# Antibody Fv variants against a chalcone isomerase family protein

The target is a chalcone isomerase family protein from Comamonadaceae.

Target sequence: MAGEGVLRFLGFEIYRARLWVQPGFDADNYTAQPLALELTYQRNFTAEAIAKRSIEEMRRVGSFTPQQATGWQQALQAALPDVKPGDRLLGLYQPGAGAVFKMGGRVVGEVPDAEFSRLFFGIWLSPQTSEPGLRQALIAMTRPAGQP

Starting Fv, numbered sequentially along each chain: VH: EVKLHQSGAELVNPGASVKISCKAPGYSFTKQDIEWVKQRPGHGLEWIGEIDPKNGETNYNEKFKDKATFTADTSSNTAYMQLSSLTSDDSAVYYCAKAKFRYWGQGTTVTVSS VL: DIELTQSPSSMYASLGERVTITCKASQDIIGLINWFQQKPGKSPKTLIYHADILKDGVPSRFSGSGSGQDYSLIISSLEFEDMGIYYCLQTSILPYTFGGGTKLELK

All structures and effects on binding reported here come from computation, not experiment.

## 1. VH Gln32

The first design changes VH glutamine 32 to leucine. In CDR-H1, the glutamine lies against target Ala97 and hydrogen-bonds to the Pro112 backbone. The design ranks about level with the starting Fv, which remains the reference. Leucine makes nonpolar contact with both target residues, perhaps offsetting the lost hydrogen bond.

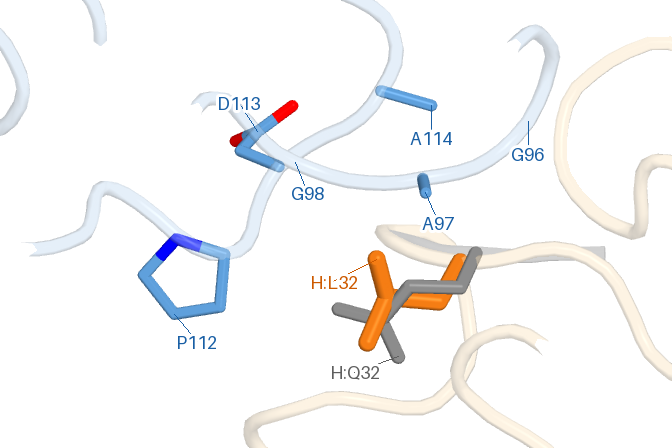
VH glutamine 32 (gray) to leucine (orange), with target residues including Ala97 and Pro112 in blue. In every panel, a dashed line is a polar contact in that particular model; the discussion ignores those that don't recur across predictions.

## 2. VH Lys54 and VL Ile93

Two changes come together: VH lysine 54 to arginine and VL isoleucine 93 to arginine. The lysine, in CDR-H2, forms a salt bridge with target Glu115, while the isoleucine, in CDR-L3, contacts target Gln22. This design ranks higher and becomes the reference. VH Arg54 rests against Glu115 without the salt bridge, and VL Arg93 hydrogen-bonds to the backbone of target Pro23. That bond may explain the gain, but neither change is tested alone.

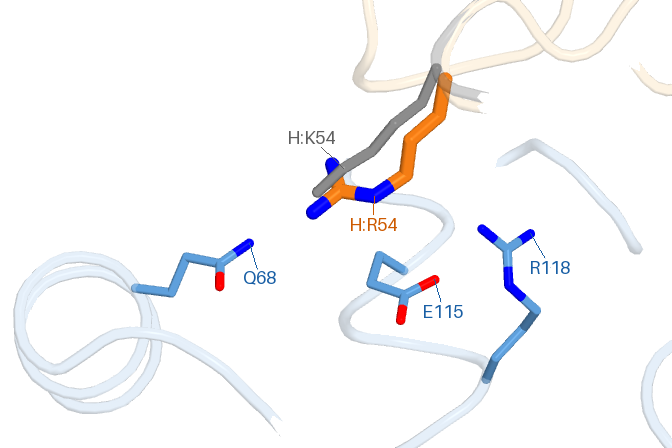
VH lysine 54 to arginine, with target Gln68, Glu115 and Arg118.

## 3. VL Arg93

Changing VL arginine 93 to aspartate replaces the residue bonded to the target Pro23 backbone. The result is a poorer predicted binder, so arginine stays. Aspartate makes no consistent target contact, probably because it is short and cannot donate a hydrogen bond to a backbone carbonyl.

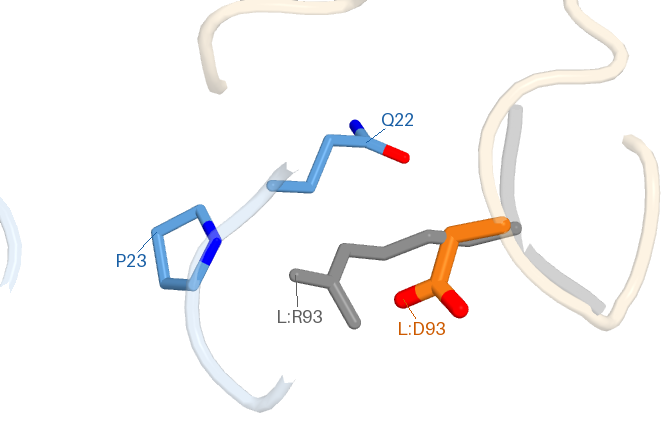
VL arginine 93 to aspartate, with target Gln22 and Pro23.

## 4. VL Thr91

This design changes VL threonine 91 to glutamate, at a CDR-L3 position that hydrogen-bonds to target Gln94. It ranks far lower and is set aside. The complex cannot be modelled reliably, so the new contacts are unknown. A longer, charged side chain may not fit beside Gln94.

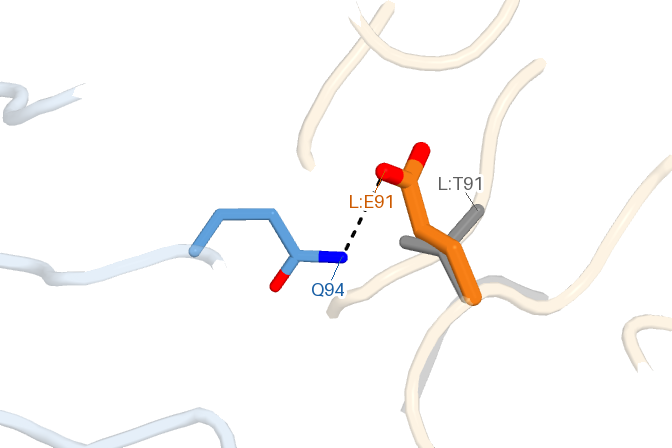
VL threonine 91 to glutamate, with target Gln94.

## 5. VH Asp33

In CDR-H1, the change is VH aspartate 33 to tryptophan. The aspartate touches target Gly96, and their backbones share a hydrogen bond. The change is expected to help and enters the reference. Tryptophan keeps both interactions and adds contact with target Pro95. Aromatic rings pair well with proline, which may outweigh two losses: the VH Gln32 contact with target Ala97 and the VH Asp52 salt bridge with target Arg118.

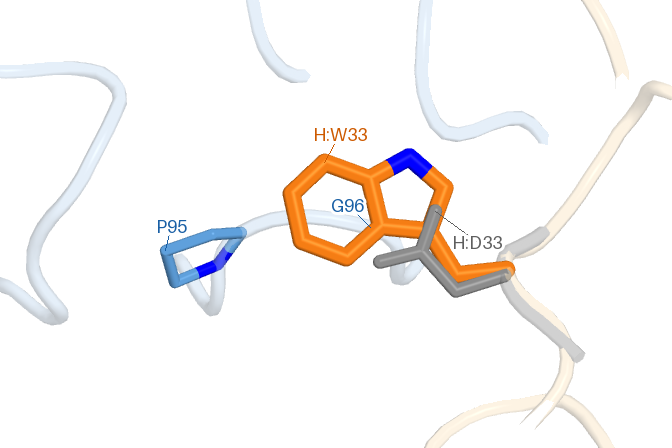
VH aspartate 33 to tryptophan, with target Pro95 and Gly96.

## 6. VH Gln32

The change of VH glutamine 32 to leucine recurs, now beside VH Trp33, where the glutamine retains only its bond to the target Pro112 backbone. The ranking is essentially unchanged, and the reference stands. Leucine again meets target Ala97 and Pro112, apparently an even trade for the bond.

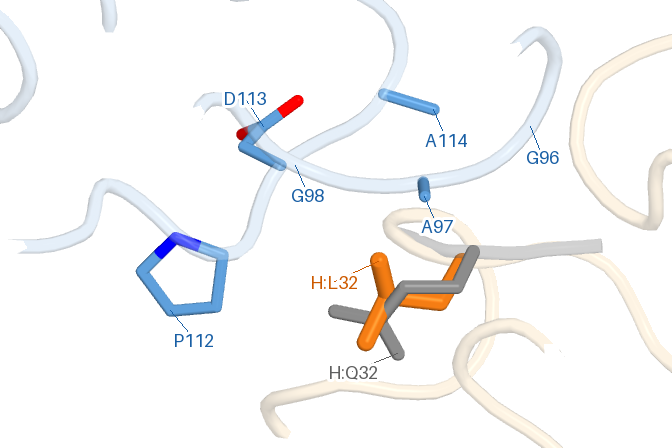
VH glutamine 32 to leucine, with target Ala97, Pro112 and their neighbours.

## 7. VL Leu32 and Thr91

This design changes VL leucine 32 to aspartate and VL threonine 91 to valine. The leucine, in CDR-L1, sits against target Pro34 and Gln94, and the threonine hydrogen-bonds to Gln94. Together the changes are expected to hurt, and neither is kept. VL Asp32 still touches Pro34 and now bonds to Gln94, while VL Val91 only grazes them, and several other VL contacts shift. Burying a charge or losing the hydroxyl could each be responsible.

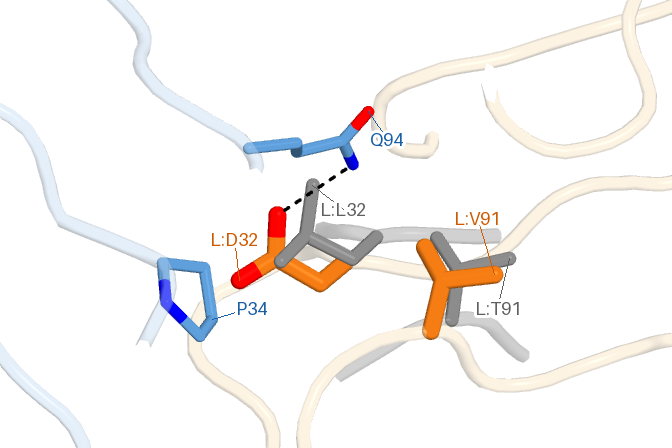
VL leucine 32 to aspartate and threonine 91 to valine, with target Pro34 and Gln94.

## 8. VH Lys31

The next change is VH lysine 31 to methionine, in CDR-H1. The lysine contacts target Asp113, and its backbone bonds to that of target Ala114. Predicted binding is about the same, so lysine stays. Methionine preserves both interactions and also reaches target Pro112. The tolerance may reflect a backbone bond that either residue can supply.

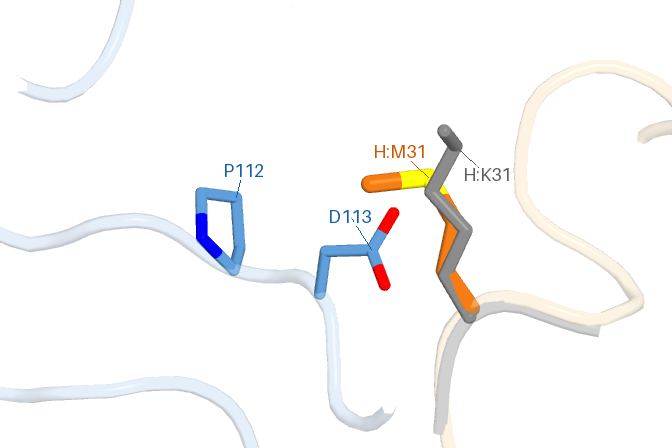
VH lysine 31 to methionine, with target Pro112 and Asp113.

## 9. VH Arg102

In CDR-H3, the change is VH arginine 102 to glycine. The arginine forms a salt bridge with target Glu110. The design ranks lower and is dropped. Glycine has no persistent contact with the target. Loss of the charge pair is the likely cause, although a more flexible loop could contribute.

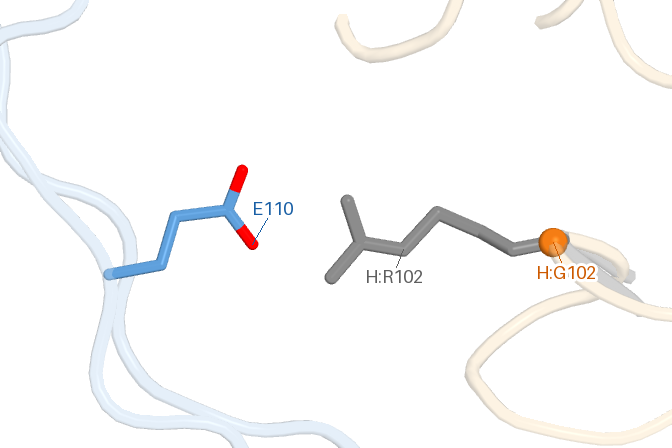
VH arginine 102 to glycine, with target Glu110.

## 10. VL Leu32

Changing VL leucine 32 to valine shortens the side chain facing target Pro34 and Gln94. This design is a better predicted binder and becomes the reference. Valine keeps both partners, while VL Ile30 gains contact with target Val21 and VL Ile53 loses contact with target Lys102. The smaller residue may let CDR-L1 settle more favorably, though the contacts give no clear explanation.

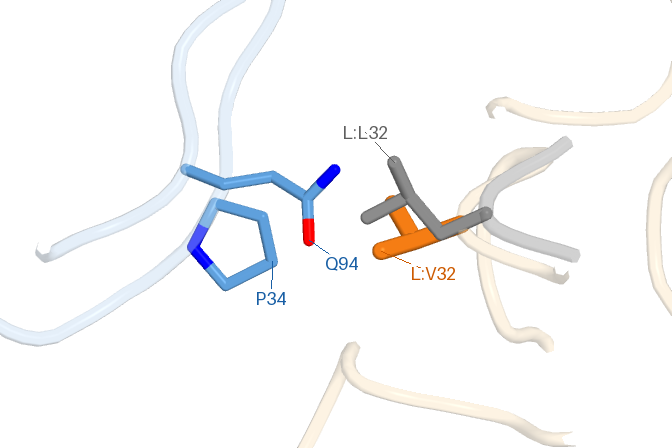
VL leucine 32 to valine, with target Pro34 and Gln94.

## 11. VH Arg54 and VL Ser92

Here the changes are VH arginine 54 to asparagine and VL serine 92 to arginine. In the reference, the arginine touches target Glu115 and now forms a salt bridge with Asp113, while the CDR-L3 serine hydrogen-bonds to target Gln22. The design is a much poorer predicted binder and is discarded. VH Asn54 has no stable partner, and VL Arg92 only brushes target Trp20, Pro34 and Leu35. VL Ile30 also loses target Val21. The lost polar interactions or the added bulk in CDR-L3 may be responsible, but their effects cannot be separated.

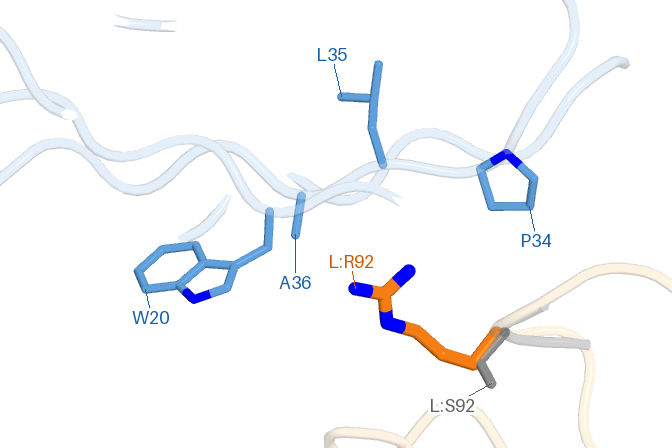
VL serine 92 to arginine, with target Trp20, Pro34 and Leu35 and the old binder overlaid on the new pose.

## 12. VL Tyr49 and Ser92

This design changes VL tyrosine 49 to leucine and VL serine 92 to glycine. The framework tyrosine now has only marginal contact with target Glu110, and the serine bonds to target Gln22. The design ranks alongside the reference, which is retained. VL Leu49 has no regular target contact, and VL Gly92 skims Gln22 and Pro34. Neither original interaction appears essential.

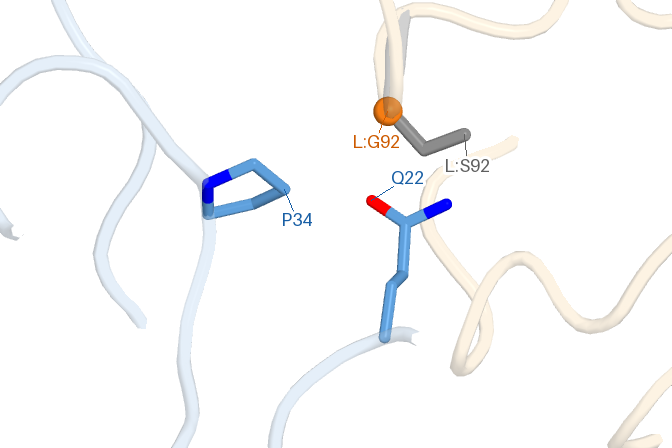
VL serine 92 to glycine, with target Gln22 and Pro34.

## 13. VL Ser92

The change of VL serine 92 to glycine is now made alone, again replacing a hydrogen-bond partner of target Gln22. It is expected neither to help nor to hurt, and serine stays. Glycine lightly touches Gln22 and Pro34. As in design 12, VL Asp28 gains contact with target Pro23 and VL Ile30 loses target Pro34, so a small rearrangement may compensate for the bond.

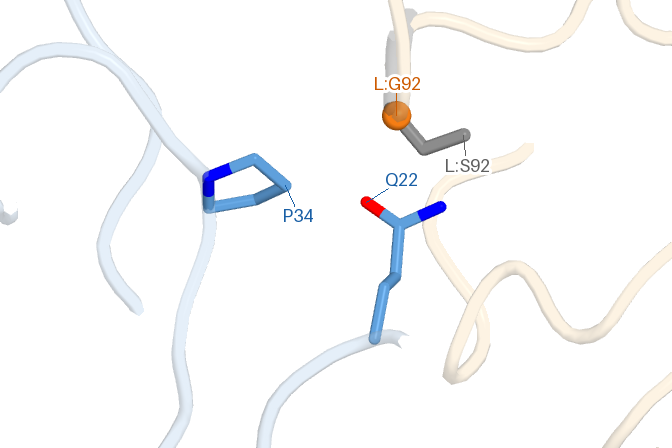
VL serine 92 to glycine, shown beside target Gln22 and Pro34.

## 14. VH Gln32

The change of VH glutamine 32 to leucine is applied to the current reference, where glutamine still bonds to the target Pro112 backbone. The rank holds roughly steady, and the change is not adopted. Leucine contacts target Ala97 and Pro112, while VH Lys31 loses a salt bridge that it makes with target Asp113 in the reference. Nonpolar gains again seem to balance polar losses.

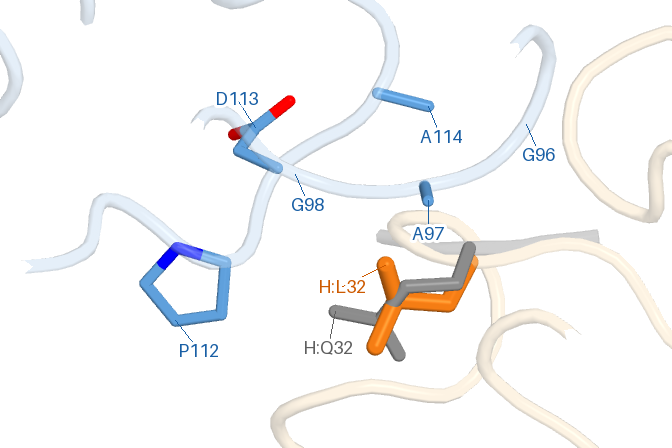
VH glutamine 32 to leucine, with target residues including Ala97, Pro112 and Asp113.

## 15. VL Ile29

In CDR-L1, the change is VL isoleucine 29 to asparagine. The isoleucine makes only glancing contact with target Gln22. The design is a comparable predicted binder, and the reference stands. Asparagine is equally peripheral, which may explain the tolerance. Other contacts do shift: VL Ile30 gains target Trp20 and Leu35, VL Asp28 and Ser92 lose their bonds to Gln22, and VH Arg54 approaches the like-charged target Arg118.

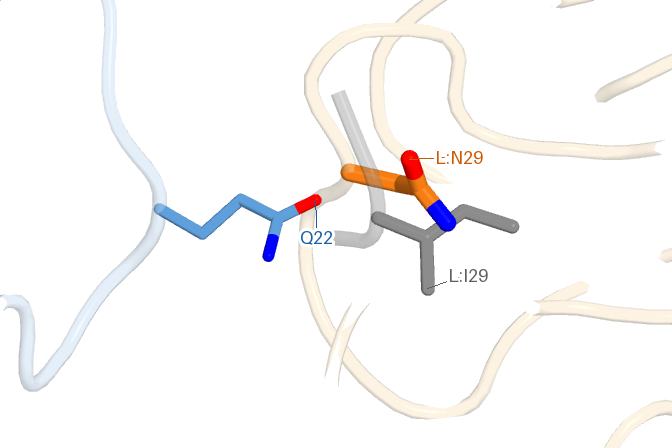
VL isoleucine 29 to asparagine, with target Gln22.

## 16. VL Thr91

Changing VL threonine 91 to serine removes a methyl group from a residue bonded to target Gln94. The design ranks about the same, so threonine remains. Serine preserves the bond, suggesting that a small hydroxyl side chain suffices here, in contrast to the glutamate of design 4.

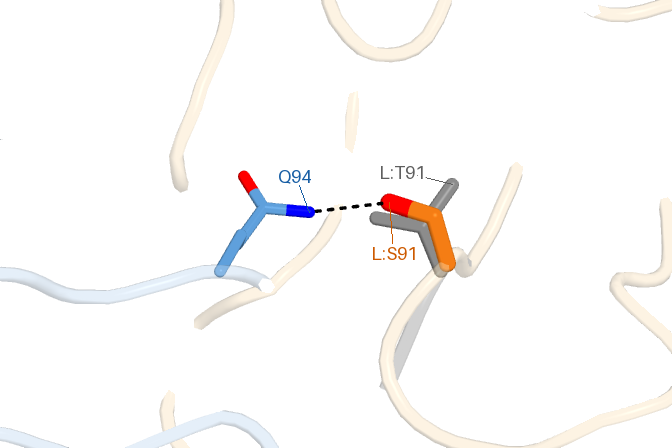
VL threonine 91 to serine, with target Gln94.

## 17. VH Trp33 and VL Arg93

This design changes VH tryptophan 33 to glutamate and VL arginine 93 to tryptophan. VH Trp33 lies against target Pro95 and Gly96, with a backbone bond to the latter, and VL Arg93 bonds to the target Pro23 backbone. The pair is expected to hurt greatly and is not kept. The predicted placement is too uncertain to assign contacts. Losing the aromatic ring, the arginine's bond or both could account for the drop.

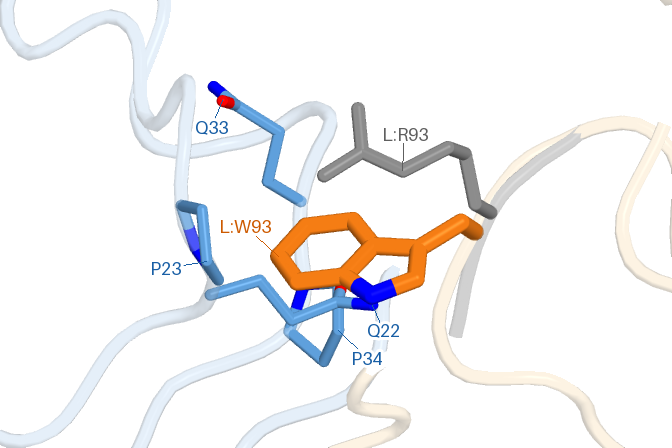
VL arginine 93 to tryptophan, with target Gln22, Pro23, Gln33 and Pro34 and the variant overlaid on the earlier design's pose.

## Best design and target preferences

Design 10 is the best overall and ranks far higher than the starting Fv, with a confidently predicted interface. It carries four changes: VH aspartate 33 to tryptophan, VH lysine 54 to arginine, VL leucine 32 to valine and VL isoleucine 93 to arginine.

Final Fv: VH: EVKLHQSGAELVNPGASVKISCKAPGYSFTKQWIEWVKQRPGHGLEWIGEIDPRNGETNYNEKFKDKATFTADTSSNTAYMQLSSLTSDDSAVYYCAKAKFRYWGQGTTVTVSS VL: DIELTQSPSSMYASLGERVTITCKASQDIIGVINWFQQKPGKSPKTLIYHADILKDGVPSRFSGSGSGQDYSLIISSLEFEDMGIYYCLQTSRLPYTFGGGTKLELK

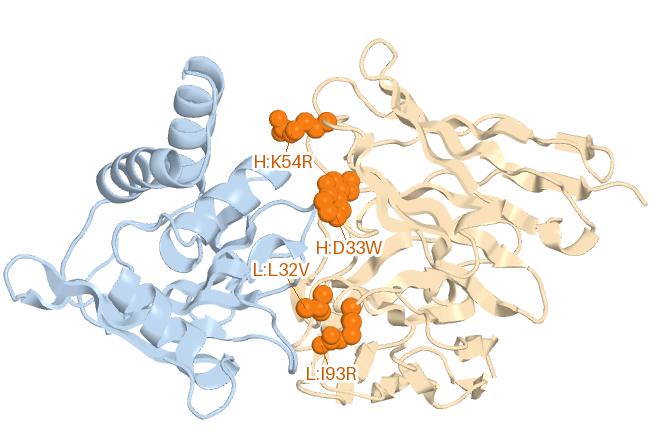
The whole final complex, with the target pale blue, the binder pale orange and side chains that differ from the start as orange spheres.

Around the target's Gln94–Gly96 loop, the predictions favor an aromatic residue at VH 33, a compact nonpolar one at VL 32 and a small hydroxyl side chain at VL 91. They also favor arginine at VH 102, opposite target Glu110, and at VL 93, reaching the target Pro23 backbone. VH Arg54 complements the acidic target Asp113 and Glu115, although its own contribution is not isolated. VH Lys100, bonded to the target Pro95 backbone, and VL Asp52, paired with target Lys102, also support the modelled interface but are untested.

VH 31 and 32 and VL 29 and 49 tolerate the changes tried without predicted gain, and VL 92 accepts glycine. The predictions disfavor acidic residues at VL 91 and 93 and glycine at VH 102. Evidence from paired changes alone also cautions against acidic residues at VH 33 and VL 32, and against a bulky, charged residue at VL 92.